Researcher: One residue stands out at this site on the target: a tryptophan near the C-terminal end, the only one in the patch, with prolines and a methionine close by. The target is the NADH:ubiquinone oxidoreductase 30kDa subunit domain-containing protein from a Thermoproteota archaeon, perhaps just one domain of it.
Target sequence: MVREMSGETLESMIPWAEEVREERTGVIEVRVPREKLRDTVLAVKRAYGMIQASMITGTDFGDRFELAYFIWLHSPKVYVVLKTSCPRDSPEVDTLVDMIPGVHIYENEVYDLLGVNFRGNDRLVSPFLKPETMRPDEYPLRKDWRRGDAK
The starting binder is a minibinder of 70 residues.
Starting binder sequence: NEALRNYVLNFFENVADIVVRSEYSKDQKDFLLERRKEYLVRYAADQGGDPEEYAELLEEKKQRAKKQYQ

Modelled complex:
Amino acid sequence: MVREMSGETLESMIPWAEEVREERTGVIEVRVPREKLRDTVLAVKRAYGMIQASMITGTDFGDRFELAYFIWLHSPKVYVVLKTSCPRDSPEVDTLVDMIPGVHIYENEVYDLLGVNFRGNDRLVSPFLKPETMRPDEYPLRKDWRRGDAK
Amino acid sequence: NEALRNYVLNFFENVADIVVRSEYSKDQKDFLLERRKEYLVRYAADQGGDPEEYAELLEEKKQRAKKQYQ
Repeated sequence: MVREMSGETLESMIPWAEEVREERTGVIEVRVPREKLRDTVLAVKRAYGMIQASMITGTDFGDRFELAYFIWLHSPKVYVVLKTSCPRDSPEVDTLVDMIPGVHIYENEVYDLLGVNFRGNDRLVSPFLKPETMRPDEYPLRKDWRRGDAK
Repeated sequence: NEALRNYVLNFFENVADIVVRSEYSKDQKDFLLERRKEYLVRYAADQGGDPEEYAELLEEKKQRAKKQYQ
């Protein structure tokens, strides 16, 4: 088990990272291309063992969606905020559910509310959090969404 | 299944991320908090629990998050 953790340690493990930044003590942000998302999680699991995902957030930046995976590393007691983007007009990334089973409900929330497909997760459903009366193509986490406009 | 139940409860109870998100509009935050509460209450009823108790728990966690991050 690794006893210490830093942004510099992560940079060496994840040479494909576009950015590694220590946000504050115990919180390190890592940005990767979406094609490297699974490789990143595998590298972190191999180095630090037991990991948990505490949440996934999705943000609409207009031309792209940004996903942030909040991953707790038990041994060094550090949060890794793993960020990746997908094009808004091709909104998909590979699922992590086989590596971190607890991400399923978060992938489903982002699928339902932002419209990102998680390739390989055959159990995504919609509506999940959306009201049944909401249109299937209405995505409340998109930046152009306004409550009441869909009626 | 207790393990699945714990994952679902942790998801709905973890509302601090919604409260502190600067990228979400007020309407989006209100929508998310409302929908997580609604789903948690329905989940509790389906599992034979007390929906009112779960709704109070979520409200307590929401107020704690506001106090810590506002």
What does the binder meet there?

Modeller: The tryptophan is Trp145. With the target's Leu113, Pro131, Met134 and Pro140, it surrounds the binder's Phe31 on helix 2. Further along that helix, Arg35 hydrogen-bonds to the backbone of target Leu129, Arg36 forms a salt bridge with target Glu109, and Tyr39 lies against Phe128 and Leu129. From helix 1, Phe11 covers the target's Ile105, Tyr106 and Glu109. Between the helices, loop residue Tyr24 hydrogen-bonds to the backbone of Gly58. All of this is computed: a structure prediction model's interface score decides every verdict, and nothing is measured in an assay.

Researcher: This design is the reference, then. Trial 1 makes two neighbouring substitutions on helix 2: glutamate 34 to histidine and arginine 35 to phenylalanine. How does the pair fare?

Modeller: Predicted binding is weaker, so the reference stays. In the reference, Glu34 forms a salt bridge with target Arg147, while Arg35 hydrogen-bonds to the backbone of Leu129 and lies over Leu129 and Pro131. The variant's pose is too uncertain to say what His34 and Phe35 touch. A likely reason is that phenylalanine cannot replace arginine's hydrogen bond, though the trial doesn't separate the two changes.

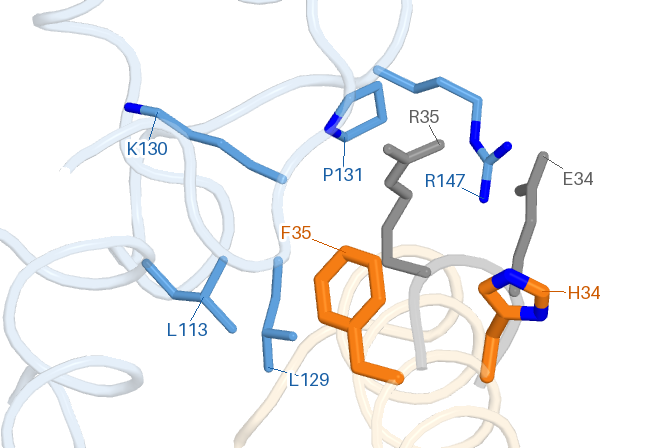
Arginine 35 to phenylalanine and glutamate 34 to histidine, near target Leu129, Pro131 and Arg147; old side chains are gray, new ones orange and target residues blue. Only one of the repeated predictions is pictured each time, with dashes for its possible hydrogen bonds; the discussion ignores those that don't recur across predictions.

Researcher: Trial 2 goes to helix 1 and the loop after it: phenylalanine 11 to arginine, with glutamate 23 to aspartate. Does a positive charge suit position 11?

Modeller: The predicted effect is negative, and neither substitution is kept. Phe11 rests on the target's Ile105, Tyr106 and Glu109, and Glu23 touches Thr59. The model finds no dependable placement for the variant, so the new contacts are unknown. Arginine could in principle pair with Glu109, but it may give up too much of the aromatic contact with Ile105 and Tyr106.

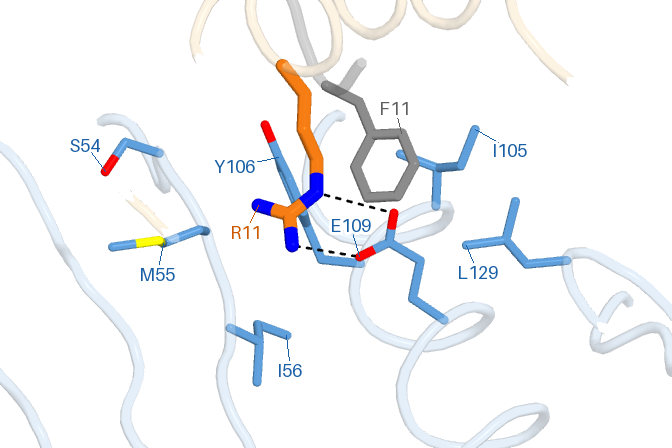
Phenylalanine 11 to arginine, shown with target Ile105, Tyr106 and Glu109.

Researcher: Trial 3 substitutes phenylalanine 12 to tyrosine on helix 1 and phenylalanine 31 to glutamate on helix 2. What happens?

Modeller: This pair is predicted to impair binding badly, and the reference is unchanged. Phe12 has no steady contact with the target, whereas Phe31 sits among Leu113, Pro131, Met134, Pro140 and Trp145. The variant yields no trustworthy pose. The probable problem is a negative charge placed among mostly greasy side chains, although Tyr12 changes at the same time.

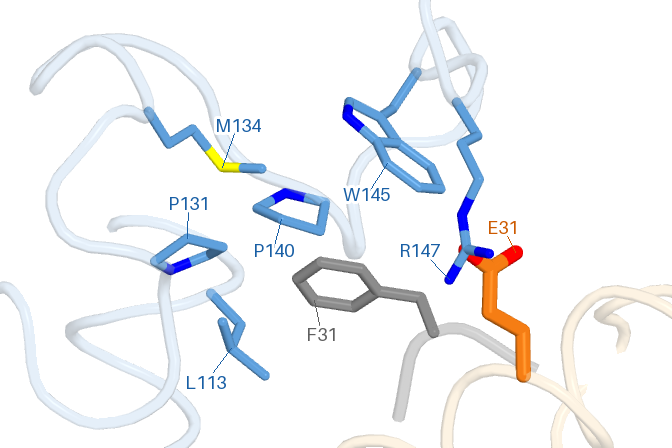
Phenylalanine 31 to glutamate, laid onto the earlier design's pose, with target Leu113, Pro131, Met134, Pro140 and Trp145.

Researcher: Trial 4 returns to position 11 with the opposite charge: phenylalanine 11 to aspartate, plus asparagine 1 to aspartate at the N-terminus. Better or worse?

Modeller: The double variant is superior by the score and becomes the reference, so Asp1 and Asp11 are carried forward. Asp11 gives up Phe11's broad contact for a hydrogen bond to target Tyr106. The binder also shifts: Val15 and Val19 now reach Met55, and Ile18 reaches Phe70. In exchange, Asn14 loses its hydrogen bond to the backbone of Ser54, Asp17 leaves Met55 and Phe31 leaves Trp145. Residue 1 has no steady contact before or after. The smaller, polar Asp11 may let helix 1 settle its greasy face on the target, but the two changes are not tested apart.

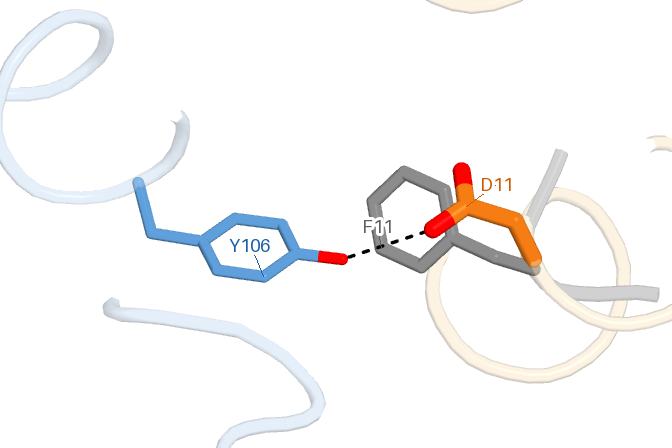
Phenylalanine 11 to aspartate, with the old binder laid onto the new pose, beside target Tyr106.

Researcher: From that new reference, trial 5 takes arginine 21 to asparagine on helix 1 and leucine 32 to methionine on helix 2. Is either one tolerated?

Modeller: Together they make an expected weaker binder, and the reference holds. Arg21 lies close to target Arg24, a like charge, and Asn21 has no steady contact. Met32 still touches Leu141, as Leu32 does. The losses are elsewhere: Asp11's hydrogen bond to Tyr106, Val19's contact with Met55 and Tyr24's with Thr57. Removing a like charge might be expected to help, so the local contacts do not explain this result.

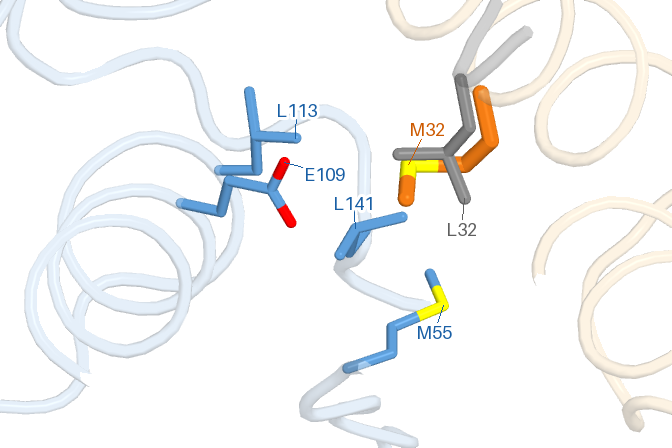
Leucine 32 to methionine, near target Leu141 and Glu109.

Researcher: Trial 6 puts a charge in the middle of helix 1, isoleucine 18 to glutamate, and reshapes helix 2 with leucine 32 to isoleucine. What is the verdict?

Modeller: Predicted binding is much weaker, and both substitutions are dropped. Ile18 lies on target Met55 and Phe70, and Leu32 on Leu141. No reliable arrangement emerges for the variant. Glutamate's charge is probably a poor match for Met55 and Phe70, but the change at position 32 may contribute too.

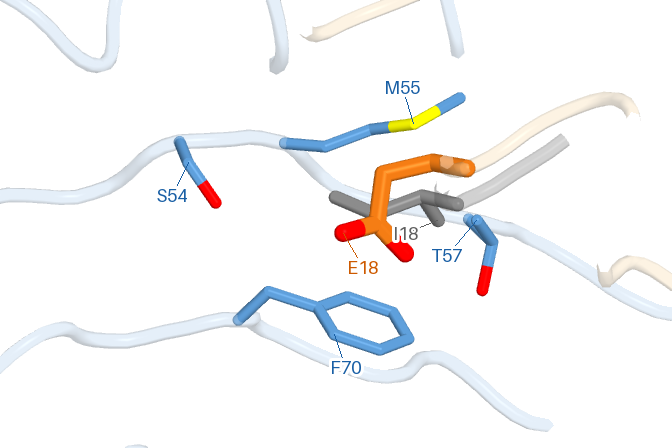
Isoleucine 18 to glutamate, beside target Met55 and Phe70.

Researcher: In trial 7 two polar-capable side chains become greasy ones: tyrosine 24 to isoleucine in the loop and arginine 35 to isoleucine on helix 2. Does the site accept that?

Modeller: By the score the variant is inferior, so the reference stays. Tyr24 touches Thr57, Gly58 and Leu141 and hydrogen-bonds to the backbone of Gly58; Ile24 only grazes Leu141. Arg35 loses its hydrogen bond to the backbone of Leu129, and Ile35 keeps only Pro131. The pose shifts, bringing Leu4 and Tyr7 onto Ile105 and Tyr7 onto Tyr106, but Val15 and Val19 leave Met55 and Ile18 leaves Phe70. Isoleucine can make neither of the lost side-chain hydrogen bonds, which plausibly accounts for part of the drop.

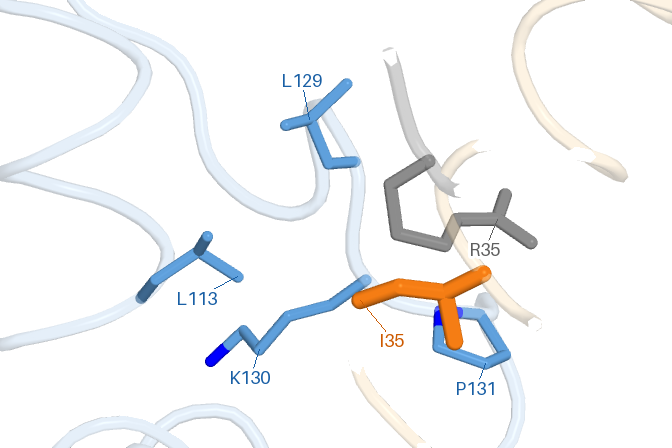
Arginine 35 to isoleucine, with target Leu129 and Pro131.

Researcher: Trial 8 stays on helix 2: leucine 32 to asparagine and arginine 35 to glutamate. Now position 35 has its charge reversed. The result?

Modeller: A large predicted loss of binding, with nothing carried forward. The reference has Leu32 on Leu141, and Arg35 on Leu129 and Pro131 with its hydrogen bond to the Leu129 backbone. What replaces those contacts cannot be read, because the predicted pose is unreliable. Swapping a greasy side chain for a polar one and reversing a charge are both plausible causes, and the trial cannot rank them.

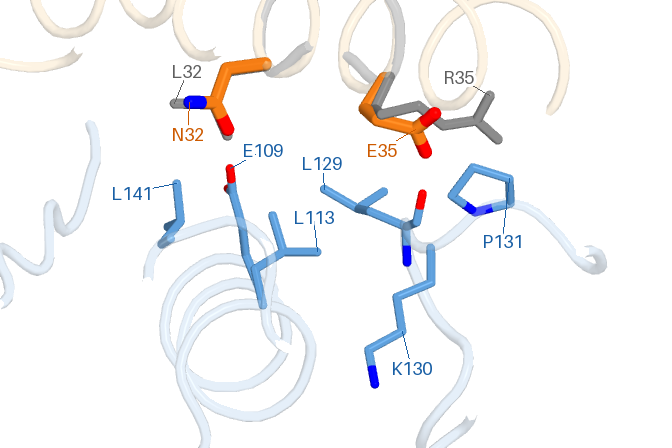
Leucine 32 to asparagine and arginine 35 to glutamate, laid onto the earlier design's pose, near target Leu129, Pro131 and Leu141.

Researcher: Trial 9 pairs arginine 21 to aspartate on helix 1 with tyrosine 39 to arginine on helix 2. Can new charges help here?

Modeller: They are predicted to impair binding strongly, so the reference remains. Asp21 removes the like charge near target Arg24 but finds no steady contact. Tyr39 lies on Ile105, Phe128 and Leu129; Arg39 trades all three for a salt bridge with Glu109. The hydrogen bonds from Asp11 and Arg36 to Tyr106 vanish as well. One salt bridge probably does not repay the lost aromatic contact, though Asp21's share is unknown.

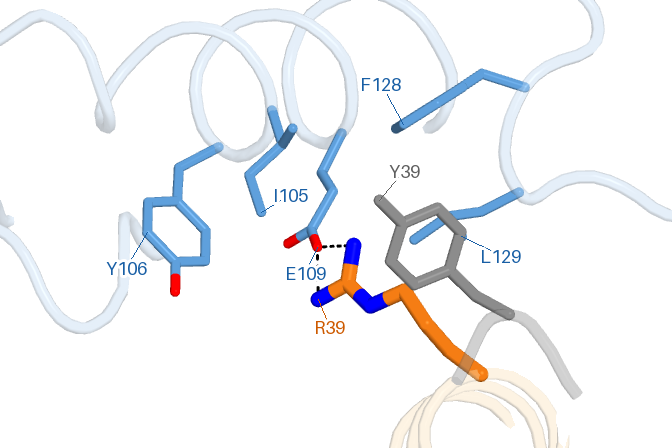
Tyrosine 39 to arginine, among target Ile105, Glu109, Phe128 and Leu129.

Researcher: Trial 10 keeps tyrosine 39 to arginine but combines it with phenylalanine 31 to tyrosine. That adds only a hydroxyl to the ring at position 31. Is it enough to matter?

Modeller: The pair is expected to be a far weaker binder, and the reference is untouched. At this stage Phe31 touches Leu113, Pro131, Met134 and Pro140, and Tyr39 covers Ile105, Phe128 and Leu129. The variant has no pose firm enough to read. A polar hydroxyl may sit badly among those greasy residues, but Arg39 could account for much of the loss.

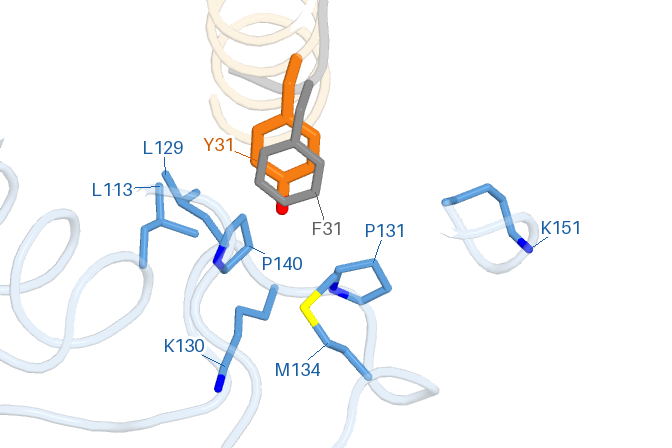
Phenylalanine 31 to tyrosine, with target Leu113, Pro131, Met134 and Pro140.

Researcher: Trial 11 shortens one helix 2 side chain and makes another polar: glutamine 28 to alanine and leucine 32 to glutamine. How does that score?

Modeller: The predicted effect is strongly negative, and both are discarded. Gln28 hydrogen-bonds to the backbone of target Pro140, and Leu32 rests on Leu141. The prediction gives no settled pose for the pair. Alanine has no side-chain group to make that hydrogen bond, and glutamine is a polar partner for Leu141, so either change could do harm.

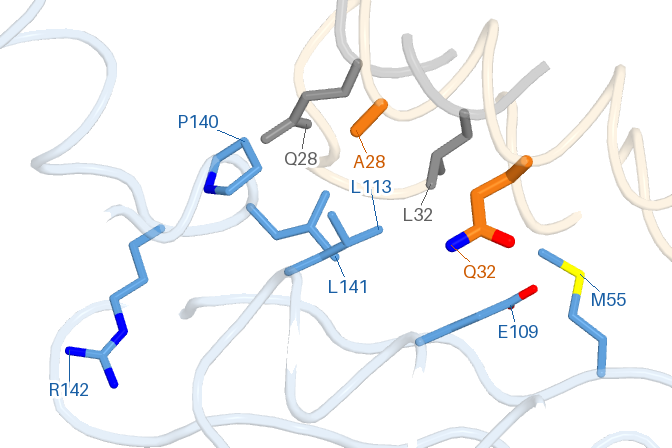
Leucine 32 to glutamine and glutamine 28 to alanine, near target Pro140 and Leu141.

Researcher: Trial 12 tries the larger ring, phenylalanine 31 to tryptophan, again with tyrosine 39 to arginine. Does size help?

Modeller: Against the reference, predicted binding is weaker, though the drop is smaller than with tyrosine 31 beside the same Arg39. Trp31 keeps Leu113 and Pro140 but loses Pro131 and Met134. Arg39 forms a salt bridge with Glu109 and holds Leu129, losing Ile105 and Phe128. Leu32 also leaves Leu141, and Arg36 loses its hydrogen bond to Tyr106. Tryptophan's bulk may fit less neatly than phenylalanine, while its greasy surface may be easier to accept than tyrosine's hydroxyl.

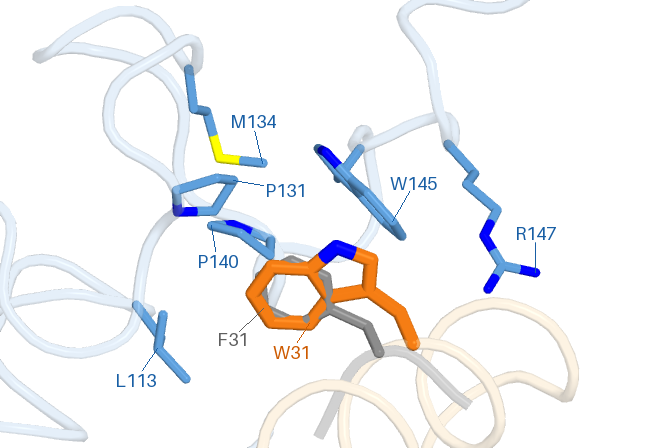
Phenylalanine 31 to tryptophan, among target Leu113, Pro131, Met134 and Pro140.

Researcher: Trial 13 revisits two positions: aspartate 11 to valine and arginine 35 to phenylalanine. Can position 11 go greasy again?

Modeller: Not in this combination: the variant is inferior by a wide margin, and the reference stays. Asp11 hydrogen-bonds to Tyr106, and Arg35 to the backbone of Leu129. The variant's contacts cannot be read with any confidence. Neither valine nor phenylalanine has a side chain able to form these hydrogen bonds, which is the simplest explanation for the pair.

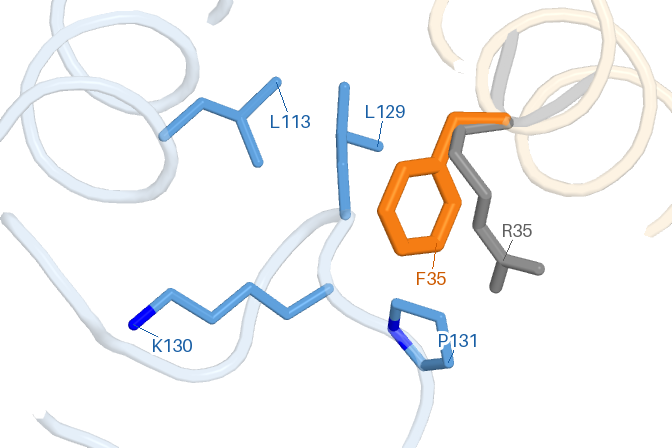
Arginine 35 to phenylalanine, laid onto the earlier design's pose, with target Leu129 and Pro131.

Researcher: Trial 14 replaces a charge with a large ring, arginine 36 to tryptophan on helix 2, and changes lysine 61 to leucine on helix 3. What does the model say?

Modeller: It is predicted to improve binding by a large margin. Trp36 and Leu61 join Asp1 and Asp11 in the new reference. Arg36 has a hydrogen bond to Tyr106; Trp36 instead spreads over Ile105, Tyr106, Glu109, Phe128 and Leu129, and hydrogen-bonds to Glu109. Phe31 regains Trp145, while Tyr39 gives up Ile105. Residue 61 has no steady target contact either way. Trp36's broad aromatic surface probably suits this largely greasy patch, though Leu61 is not tested separately.

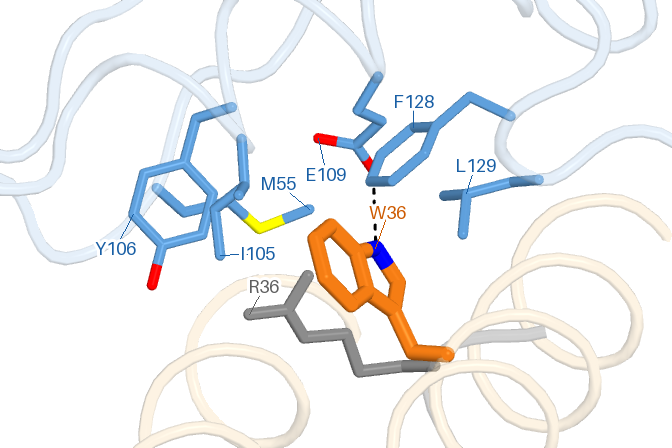
Arginine 36 to tryptophan, with target Ile105, Tyr106, Glu109, Phe128 and Leu129.

Researcher: With that as the reference, trial 15 takes tyrosine 24 to arginine in the loop and phenylalanine 31 to valine on helix 2. Do these positions have room to change now?

Modeller: The score says no, by a large margin, so neither is kept. Tyr24 touches Thr57, Gly58 and Leu141 and hydrogen-bonds to the Gly58 backbone. Phe31 meets Leu113, Pro131, Met134, Pro140 and Trp145. The variant's placement is unresolved. Valine is greasy but much smaller than phenylalanine, so it probably fills the pocket poorly; Arg24 may add to the loss.

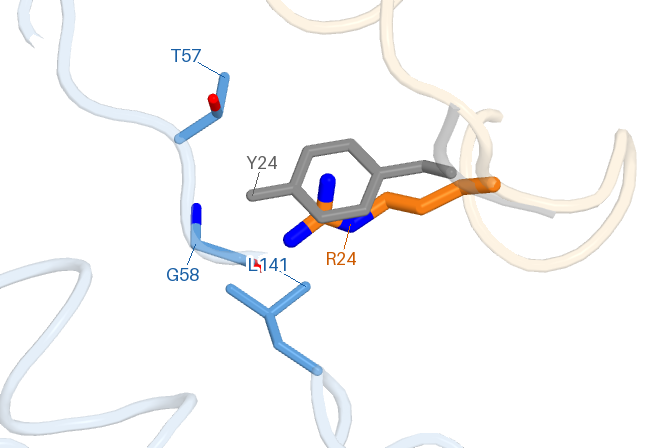
Tyrosine 24 to arginine, laid onto the earlier design's pose, near target Thr57, Gly58 and Leu141.

Researcher: Trial 16 works at the start of helix 2, with aspartate 27 to asparagine and glutamine 28 to phenylalanine. Trp145 and Pro140 are close, so could an aromatic ring pay off?

Modeller: Predicted binding falls sharply, and the reference stands. Asp27 has no steady target contact, while Gln28 hydrogen-bonds to the backbone of Pro140. No convincing pose shows where Phe28 goes. Phenylalanine cannot make glutamine's side-chain hydrogen bond, which probably matters, but Asn27 is not ruled out.

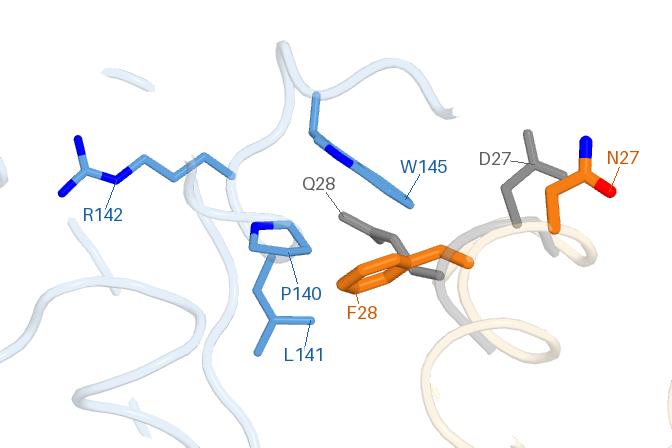
Glutamine 28 to phenylalanine and aspartate 27 to asparagine, laid onto the earlier design's pose, near target Pro140 and Trp145.

Researcher: Trial 17 makes tyrosine 24 to tryptophan in the loop and aspartate 30 to methionine on helix 2. Is a bigger ring acceptable at 24?

Modeller: The double variant is expected to be a weaker binder, so it is set aside. Trp24 keeps Thr57, Leu141 and the hydrogen bond to the Gly58 backbone, losing only its packing against Gly58. Met30 makes just a marginal contact with Arg147. Elsewhere, Val19 leaves Met55, Leu32 leaves Leu141 and Trp36 loses its hydrogen bond to Glu109. Tryptophan's extra bulk may disturb the neighbours, though Met30 could also be responsible.

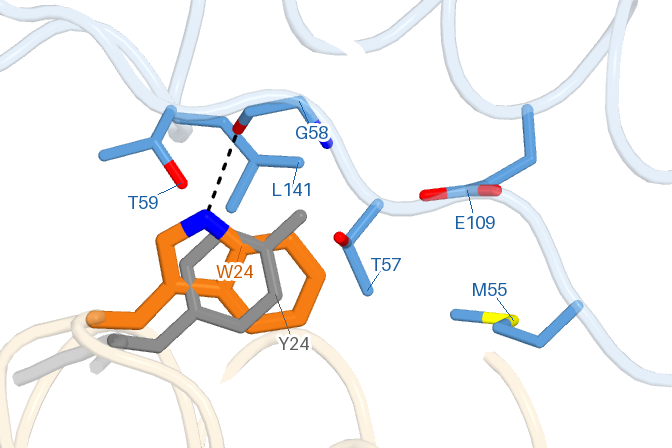
Tyrosine 24 to tryptophan, with target Thr57, Gly58 and Leu141.

Researcher: Trial 18 combines arginine 21 to tryptophan on helix 1 with leucine 32 to methionine on helix 2. Does this score any differently?

Modeller: It is inferior by the score, and the reference is unchanged. Trp21 finds no steady contact in place of Arg21's position near Arg24. Met32 keeps Leu141 and even adds Glu109. Nothing in these contacts explains the drop.

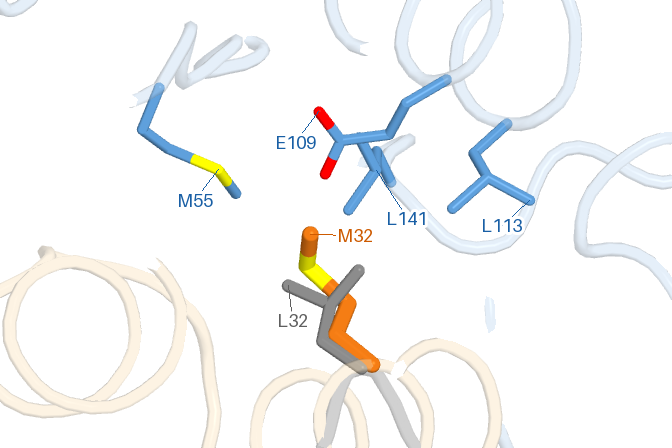
Leucine 32 to methionine, beside target Glu109 and Leu141.

Researcher: Trial 19 removes one hydroxyl, tyrosine 24 to phenylalanine, and changes leucine 32 to isoleucine. How much do such small changes cost?

Modeller: A great deal, according to the prediction: binding is much weaker, and neither is adopted. Phe24 still touches Thr57, Gly58 and Leu141, and Ile32 still touches Leu141. What goes is Tyr24's hydrogen bond to the Gly58 backbone, along with Trp36's to Glu109. The missing hydroxyl is a likely contributor, but Ile32 could be one as well.

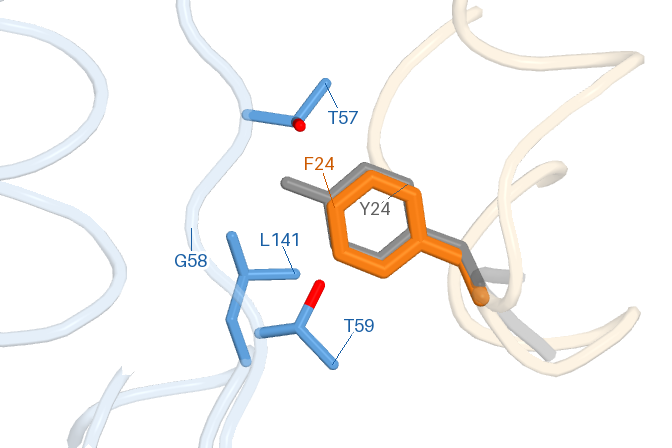
Tyrosine 24 to phenylalanine, with target Thr57, Gly58 and Leu141.

Researcher: Which design stands at the end?

Modeller: The reference from trial 14, carrying asparagine 1 to aspartate, phenylalanine 11 to aspartate, arginine 36 to tryptophan and lysine 61 to leucine. Its predicted binding is far stronger than the starting design's.
Final binder sequence: DEALRNYVLNDFENVADIVVRSEYSKDQKDFLLERWKEYLVRYAADQGGDPEEYAELLEELKQRAKKQYQ

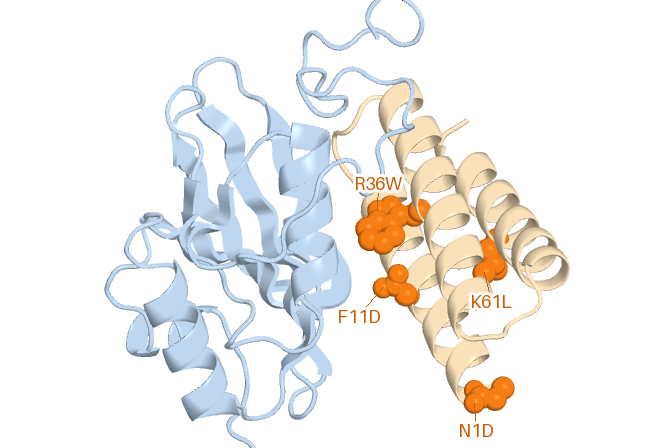
The whole final complex, target in pale blue and binder in pale orange, with the side chains that differ from the start as orange spheres.

Researcher: So what does this target want from a binder?

Modeller: The predictions favor a greasy, aromatic helix 2 held in place by a few exact hydrogen bonds. Position 31 favors phenylalanine in the pocket of Leu113, Pro131, Met134, Pro140 and Trp145; glutamate, tyrosine, tryptophan and valine all score worse, always alongside another change. Position 36 favors tryptophan across Ile105, Tyr106, Glu109, Phe128 and Leu129, with Leu61's share untested. Position 39 favors tyrosine, since every variant with arginine there loses ground, even where it gains a salt bridge with Glu109.

The polar anchors need side chains that can reach and hydrogen-bond to the target's backbone: Arg35 to Leu129, Gln28 to Pro140 and Tyr24 to Gly58. No replacement tried at these positions scores better, though each arrives with a partner. Tryptophan at 24 keeps the bond and still falls short, so the bond alone is not enough.

On helix 1, aspartate at 11 looks favorable beside Tyr106, and a greasy residue at 18 suits Met55 and Phe70. Leucine is the safest choice at 32 against Leu141, with polar replacements best avoided. Arg21 is the puzzle: it sits near a like charge, yet all three variants that replace it score worse, and the contacts do not say why. Above all, the predictions advise against putting charge into the greasy pockets or giving up a backbone hydrogen bond for bulk.